Scientist: The target is the C-terminal domain-containing protein of a type II mannose-6-phosphate isomerase from Candidatus Curtissbacteria, an enzyme family that interconverts mannose-6-phosphate and fructose-6-phosphate. What does its site look like?

Colleague: It is mostly strands, with a greasy centre of F33, I35, L57, W105 and V107. Loops border it, including L24, T25 and the L29-P30-Y31 stretch. Charge sits around it too: K53, K59, E82 and E103. Our binder is a 77-residue minibinder, which meets the site with helices 3, 4 and 5 and one loop. Everything we say about effects and contacts is a structure prediction model's expectation, and real binding may turn out differently.

Scientist: Here are the two sequences.

Target: MSGFDTTPFTPLEVRKPWGKEIHLTPQGLPYMFKILYIDASKRISLQYHDQKKESWLLKSGRAKLIWQKEKGGKLVETVLEEGKVYTCEVGQQHRLQGITDCEIWEVSTPEIGTTIRVQDDWERKDETPDQRKLRDQGKLTFDN
Starting binder: ETPFERAYKKFTPETREQFERALEDDESFMRFVVSEGFMAAFADENGNFTPESQENLMEGIMQMAQYYYNYQKRKRQ

Folding the sequences together gives this model.
Amino acid sequence: MSGFDTTPFTPLEVRKPWGKEIHLTPQGLPYMFKILYIDASKRISLQYHDQKKESWLLKSGRAKLIWQKEKGGKLVETVLEEGKVYTCEVGQQHRLQGITDCEIWEVSTPEIGTTIRVQDDWERKDETPDQRKLRDQGKLTFDN
Amino acid sequence: ETPFERAYKKFTPETREQFERALEDDESFMRFVVSEGFMAAFADENGNFTPESQENLMEGIMQMAQYYYNYQKRKRQ
């Protein structure tokens, strides 16, 4: 009935218009671990998640986080400190931005639900379920 | 008590040894956080996770990553 999956998972690189993500965990685990490489001066969309909670640690480089400090509140800007953890709640608008090329470790609850983009420098639409399925299979390496 | 401190108490001796080796470099650290031994410290006795324990796992990983970052920083000074 149940054995543990002992097959090694190969990290998945997903190219983004702002840099790239390395997904260190496959689907089906109780969490997701990703490495975000954000290019200098590039920023992720201003977005929120309807079911996913996320935390970030700035591993190297310089970055800032634009996010709501209170539910329904105005956006504030926080310059990240290396080695410090910042946590975003479900429904909280947030945006990471590279000041220099930077590496950010992201851990989240499982990859479920929808990411809603509020502002996007590339005017991308929300990822469809079909697009998510292709990306999880390694058949789509650019975010929608 | 933090989720990492709680999980650490549940580590088997083997998992604690793996954690000590995980402090040596990024690759070792990343392999440890995806390991069964580490995740088992957050699961119930049947190996299952609830939404609460998934949040504890997420928080525990980040607390451990912060510990690892500080350890590496001190080691290099």

Scientist: Round 1 pairs F49A, in the binder's loop, with Q54R, early in its helix 5. What happens?

Colleague: The predicted effect is strongly negative, so the starting design remains the running best. F49 packs on the target's P30, and A49 hardly reaches it. R54 still covers P30 and P110, as Q54 does. Losing the ring's bulk at 49 may be part of the cost, but the pair isn't separated.

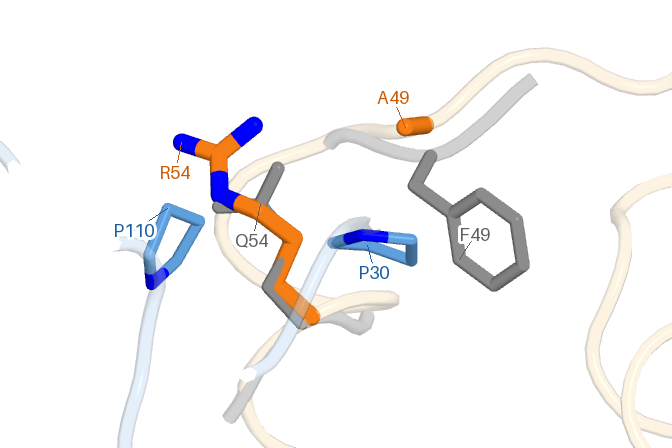
The binder swaps F49A and Q54R near target residues P30 and P110, with old side chains gray, new ones orange and the target's blue. Only one of the repeated predictions is pictured each time, with dashes for its possible hydrogen bonds; a bond that most other predictions lack is treated as absent in the text.

Scientist: Round 2 makes two neighbouring swaps in helix 3, F29I/M30Y. Does the running best change?

Colleague: It does: the predicted effect is positive, and both swaps carry forward. Y30 keeps M30's packing on the target's L24, I35 and W105 and adds F33. I29 only grazes W105, where F29 packs properly. A broad aromatic side chain at 30 plausibly suits this greasy patch, though the gain belongs to the pair.

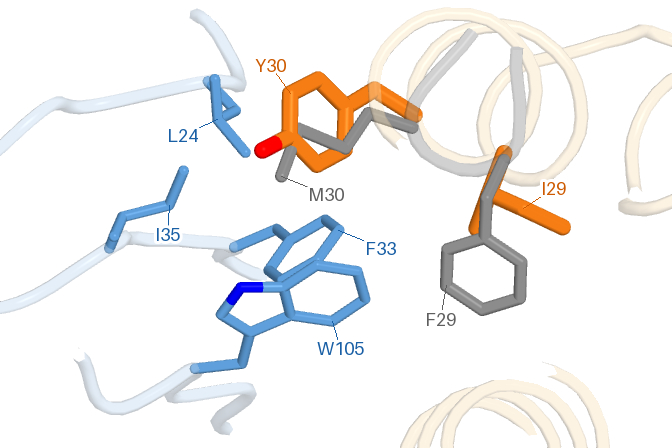
The binder swaps F29I and M30Y, with target residues L24, F33, I35 and W105.

Scientist: Round 3 trims two side chains, I29A in helix 3 and M58V in helix 5. How does that fare?

Colleague: Strongly negative, in the predictions, and neither swap is kept. V58 holds on to the target's V107 and S108 and gains T109, but gives up K53, E54 and S55. A29 touches nothing steadily, and the binder's Y30 loses its packing on W105. Valine is shorter than methionine, which may explain the lost reach at 58.

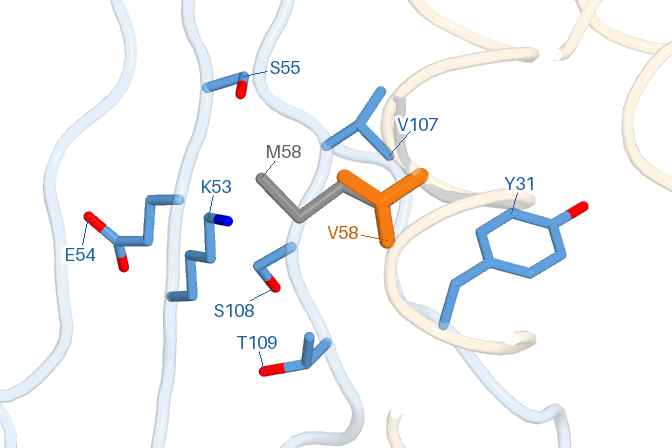
The binder swap M58V, with target residues K53, E54, S55, V107 and S108 among those drawn.

Scientist: Round 4 puts a polar residue in the loop and a larger one in helix 5: F49N/A65L.

Colleague: Here the predicted effect is positive, and the running best now has N49 and L65. L65 keeps A65's contact with the target's W105 and adds F33, while the binder's Y30 gains an H-bond to W105. N49 loses F49's packing on F4 and P30. Leucine's extra greasy surface probably helps, but the swaps arrive together.

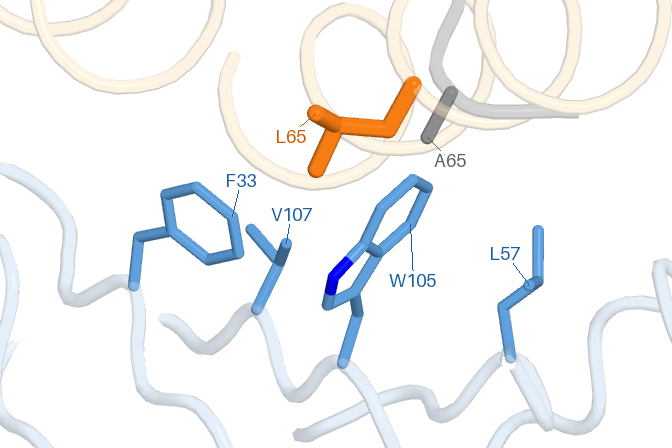
The binder swap A65L, with target residues F33, L57, W105 and V107.

Scientist: Round 5 takes both 29 and 65 back to their starting residues, I29F/L65A.

Colleague: That has a large negative predicted effect, so I29 and L65 stay. F29 does gain packing on the target's F33 and W105, but A65 drops F33, and Y30 loses its H-bond to W105. The smaller alanine may leave the centre less well filled, something F29's new contacts don't make up for.

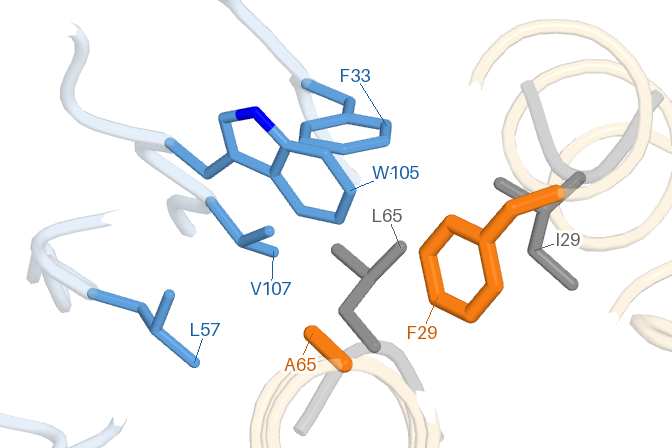
The binder swaps I29F and L65A, with target residues F33, L57, W105 and V107.

Scientist: Round 6 is a foursome: I29F/V33L in helix 3, N49F in the loop and I61A in helix 5.

Colleague: The predicted effect is positive, and all four become part of the running best. L33 keeps its backbone H-bond to the target's Y31 and its packing on F33. F49 packs on P30 again, and F29 finds no steady contact. A61 keeps Y31 but gives up V107. Elsewhere, the binder's R31 and V34 now reach F9, and V34 also reaches L24. Those additions fit the gain, but no single swap can claim it.

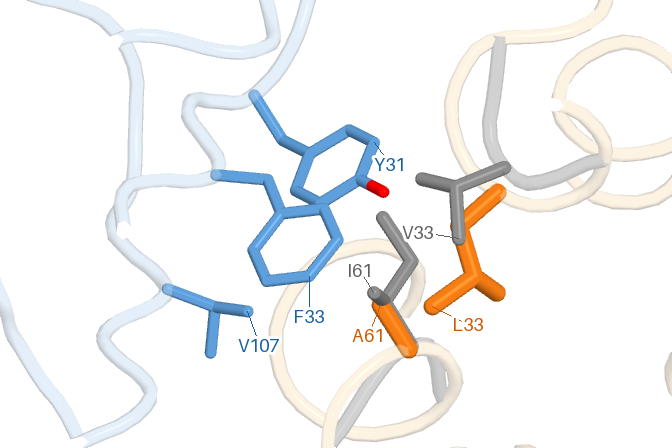
The binder swaps V33L and I61A, with target residues Y31, F33 and V107.

Scientist: Round 7 removes polarity at two helix 5 positions, Q54M/Y69F.

Colleague: The predicted effect is neutral, and the running best stands. M54 packs on the target's P30 and P110 just as Q54 does. F69 keeps all of Y69's packing, on L57, K59, E82, G83 and W105, and loses only the H-bond to E82. That bond may matter little beside the ring's packing, unless the two swaps offset each other.

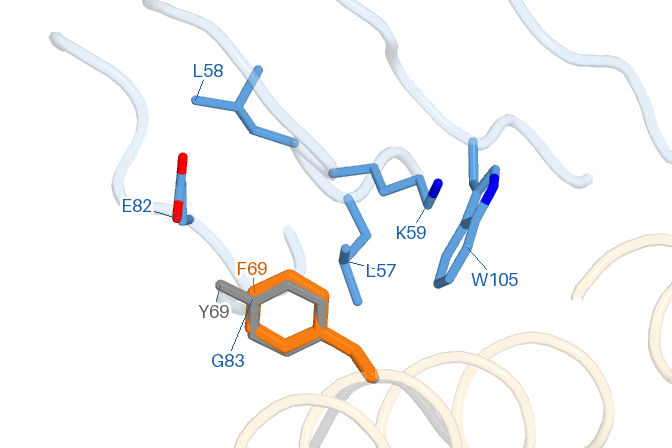
The binder swap Y69F, with target residues L57, K59, E82, G83 and W105 among those drawn.

Scientist: Round 8 adds charge and polarity: Y30D in helix 3, with M58Q/E59R/Q66E in helix 5.

Colleague: Strongly negative by prediction, and none is kept. D30 loses the target's F9, I35 and W105. Q58 gains H-bonds to S55 and the backbone of V107 but loses K53. R59 gives up E59's salt bridge with K53, and E66 loses Q66's H-bond to the backbone of G83. A charge on the greasy centre and a positive residue facing a lysine are both likely costs.

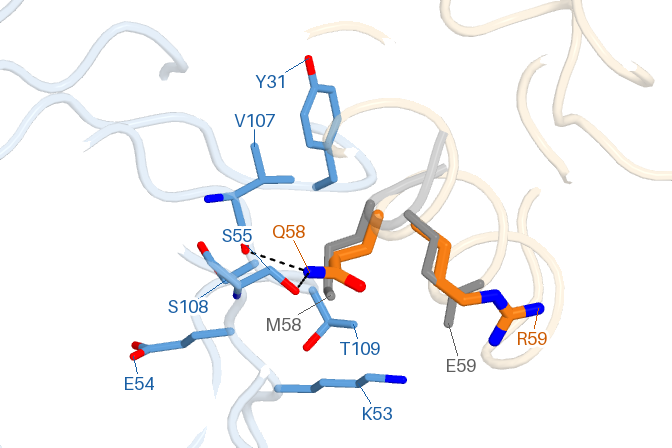
The binder swaps M58Q and E59R, with target residues K53, S55, V107, S108 and T109 among those drawn.

Scientist: Round 9 tries Y69F again, this time with A61L.

Colleague: The predicted effect is negative, and large, so A61 and Y69 remain. L61 regains the target's V107, and F69 packs exactly as in round 7. Yet R31 and V34 lose F9, and V34 loses L24 as well. As Y69F came through round 7 without harm, A61L is the likelier problem, perhaps through its bulk.

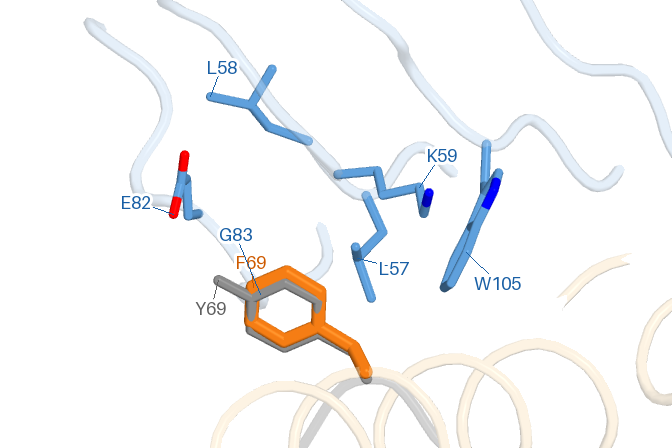
The binder swap Y69F, with target residues L57, K59, E82, G83 and W105 among those drawn.

Scientist: Round 10 joins E36I in helix 4 with L57F in helix 5.

Colleague: Negative, the predictions say, and the running best is unchanged. I36 removes a like charge near the target's D5 and packs on F4. F57 trades P30 for V107 while keeping Y31. Meanwhile L33 loses its backbone H-bond to Y31, and M39 loses L29 and P30. Phenylalanine's size at 57 may disturb those neighbours, but E36I could share the blame.

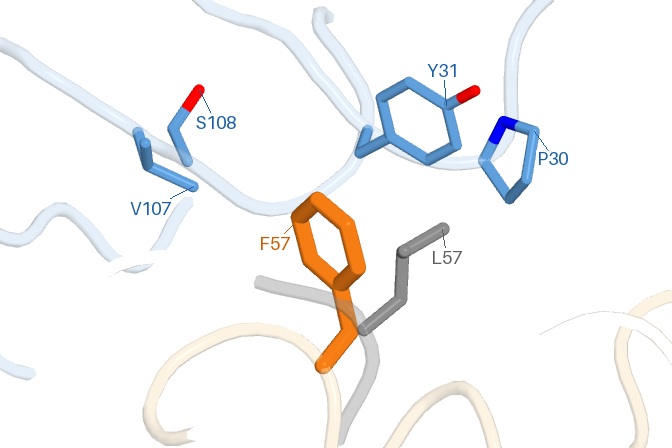
The binder swap L57F, with target residues P30, Y31, V107 and S108.

Scientist: Round 11 keeps L57F and sets M58L beside it.

Colleague: This pair has a strongly negative predicted effect, and L57 and M58 stay. L58 matches M58's contacts with the target's K53, V107 and S108. F57 loses P30, while R31 and V34 lose F9 and V34 loses L24. The ring may again be a poor fit at 57, though equal contacts don't clear M58L.

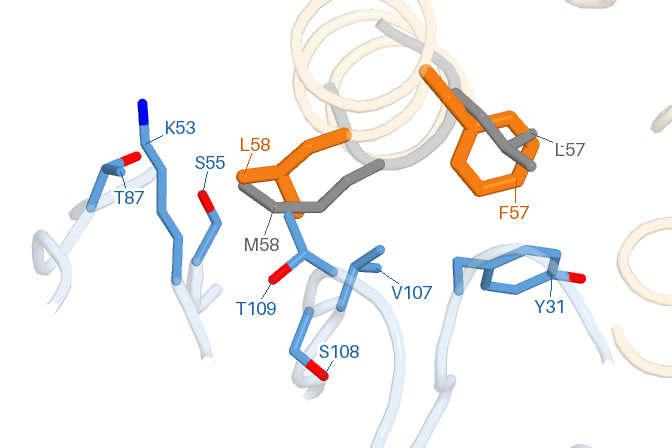
The binder swaps L57F and M58L, with target residues Y31, K53, V107 and S108 among those drawn.

Scientist: Round 12 has four: E27Q in helix 3 and L57D/Q66T/Y69W in helix 5.

Colleague: Overall, the predicted effect is negative, and nothing carries forward. D57 keeps the target's P30 but loses Y31. T66 loses V85 and the H-bond to the backbone of G83. W69 packs as Y69 does, but swaps its H-bond to E82 for one to the backbone of K59. Q27 loses only a faint touch on F9. A charged D57 is a plausible cost beside greasy neighbours.

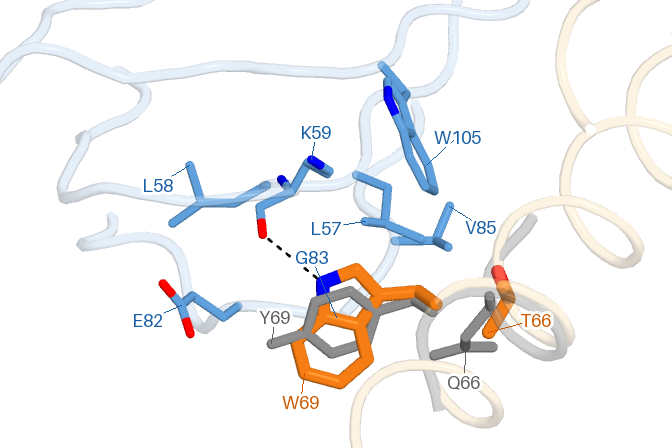
The binder swaps Q66T and Y69W, with target residues L57, K59, E82, G83 and V85 among those drawn.

Scientist: Round 13 enlarges one side chain in helix 3 and removes a charge in helix 5, V34Y/E59A.

Colleague: The predictions show no real effect, positive or negative, so the running best holds. Y34 stays on the target's F9, trades L24 and T25 for T6, T7, P26 and L29, and H-bonds to the backbone of T7. A59 loses the salt bridge with K53. The larger side chain's gains may balance the lost charge pair, but we can't tell.

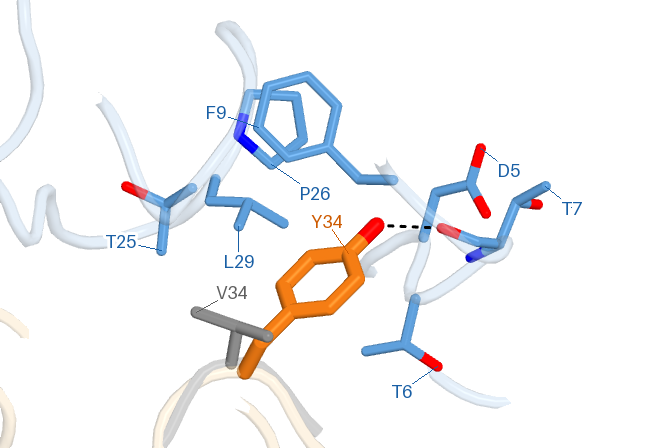
The binder swap V34Y, with target residues T6, T7, F9, P26 and L29 among those drawn.

Scientist: Round 14 combines F38M in helix 4 with L57R/L65V/Q66K in helix 5.

Colleague: Its predicted effect is negative, and all four are dropped. M38 and V65 keep the contacts of the residues they replace. R57 loses the target's Y31, and K66 loses the H-bond to the backbone of G83. Y30 also comes away from W105, and D26 loses its salt bridge with K59. Arginine's charge may suit the greasy spot at 57 badly.

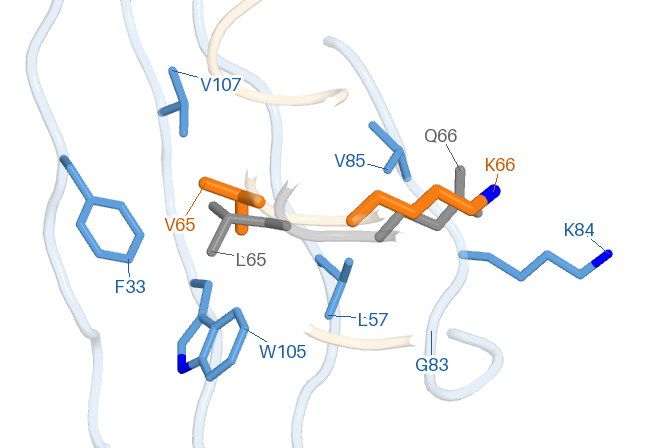
The binder swaps L65V and Q66K, with target residues F33, L57, G83, V85 and W105 among those drawn.

Scientist: Round 15 tests a greasy but non-aromatic residue in helix 3, Y30L, alongside Q66E.

Colleague: Again the predicted effect is negative, and Y30 and Q66 stay. L30 holds the target's L24 and F33 but loses F9, I35 and W105, including the H-bond. E66 loses L57 and the backbone H-bond to G83. Leucine probably can't replace the tyrosine's ring and hydroxyl, though Q66E may add to the loss.

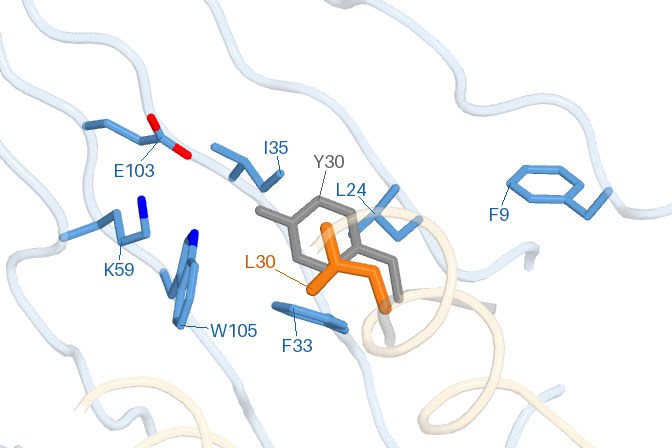
The binder swap Y30L, with target residues F9, L24, F33, I35 and W105 among those drawn.

Scientist: Round 16 is L33Y in helix 3 with E36L in helix 4.

Colleague: The predicted effect is strongly negative, and neither is adopted. Y33 keeps the backbone H-bond to the target's Y31 and the packing on F33, and even adds packing on Y31. L36 sheds the like charge near D5 but only brushes F4 and T6. V34 loses L24, which seems too little to explain so large a drop.

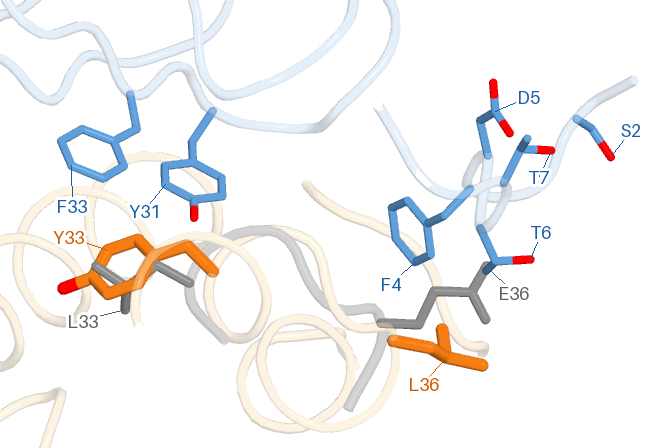
The binder swaps L33Y and E36L, with target residues F4, D5, T6, Y31 and F33 among those drawn.

Scientist: Round 17 adds bulk in two helices, V34F/A61V.

Colleague: Negative once more in the predictions, so V34 and A61 remain. F34 loses the target's L24 but gains P26, L29 and Y31, and V61 gains V107. Against that, Y30 loses W105 and D26 loses its salt bridge with K59. The added bulk may cost more at the centre than it earns at the edge.

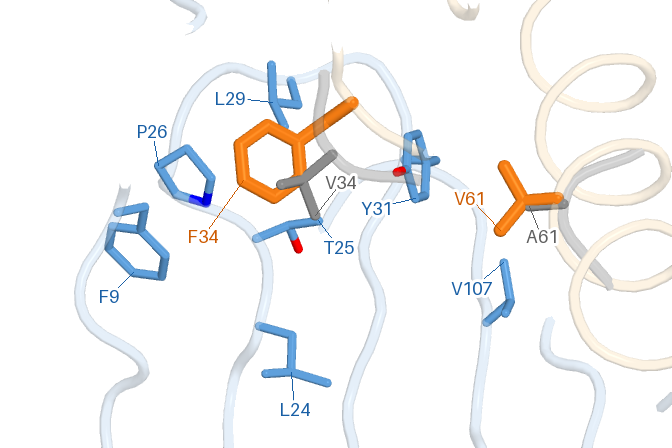
The binder swaps V34F and A61V, with target residues F9, P26, L29, Y31 and V107 among those drawn.

Scientist: Round 18 pairs L57N with L65V, both in helix 5.

Colleague: The predicted effect is negative, and the running best is kept. N57 holds the target's P30 but loses Y31, and V65 still packs on F33 and W105. As in round 14, Y30 loses W105 and D26 loses K59. A polar side chain probably suits 57 poorly, but valine at 65 is common to both rounds and may contribute.

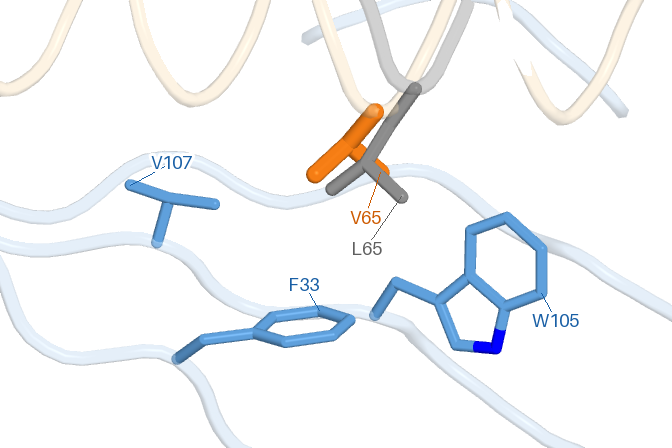
The binder swap L65V, with target residues F33, W105 and V107.

Scientist: That was the last round. Which design stands?

Colleague: The one from round 6. It differs from the start by M30Y/V33L/I61A/A65L, and its overall predicted effect is strongly positive.

Final binder: ETPFERAYKKFTPETREQFERALEDDESFYRFLVSEGFMAAFADENGNFTPESQENLMEGAMQMLQYYYNYQKRKRQ

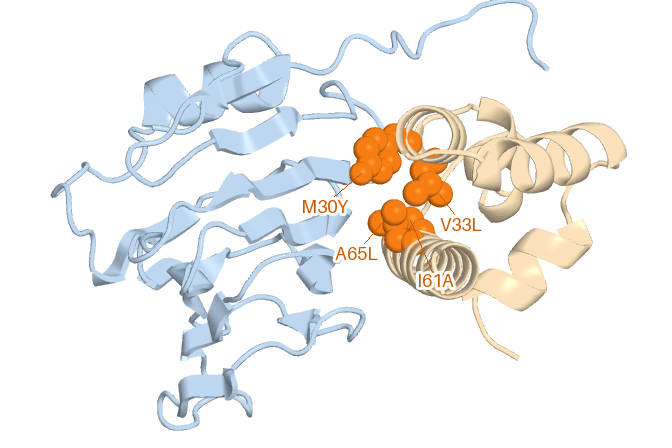
The whole final complex, with the target pale blue, the binder pale orange and the side chains that differ from the start as orange spheres.

Scientist: So what does this target want from a binder?

Colleague: The predictions favor a greasy, well-fitted centre. At 30 they favor tyrosine, which covers F9, L24, F33, I35 and W105; leucine and aspartate both sit in losing rounds. At 65 they favor leucine on F33 and W105, with alanine and valine faring worse in company. Position 57 wants leucine against P30 and Y31: phenylalanine, aspartate, arginine and asparagine all appear in losing sets.

Scientist: And around that centre?

Colleague: Methionine at 58 and leucine at 33 look best among those tried. Position 61 seems to prefer small alanine, since leucine and valine gain V107 yet lose overall. Glutamine at 66 reaches the backbone of G83, a bond that glutamate, lysine and threonine all lose. At 69 an aromatic ring matters more than its hydroxyl, though tryptophan sits in a losing set.

Scientist: What should I avoid, and what is still open?

Colleague: Avoid charge over the greasy centre, a positive residue facing K53, and extra bulk at 61. Don't simply count contacts, because several losing sets gain some. Glutamate at 59 suits K53 but may be dispensable, and 34 accepts valine or perhaps tyrosine. Positions 29 and 49 are unsettled, as their swaps win and lose in different company. Most swaps come in sets, so these are leanings to test one at a time.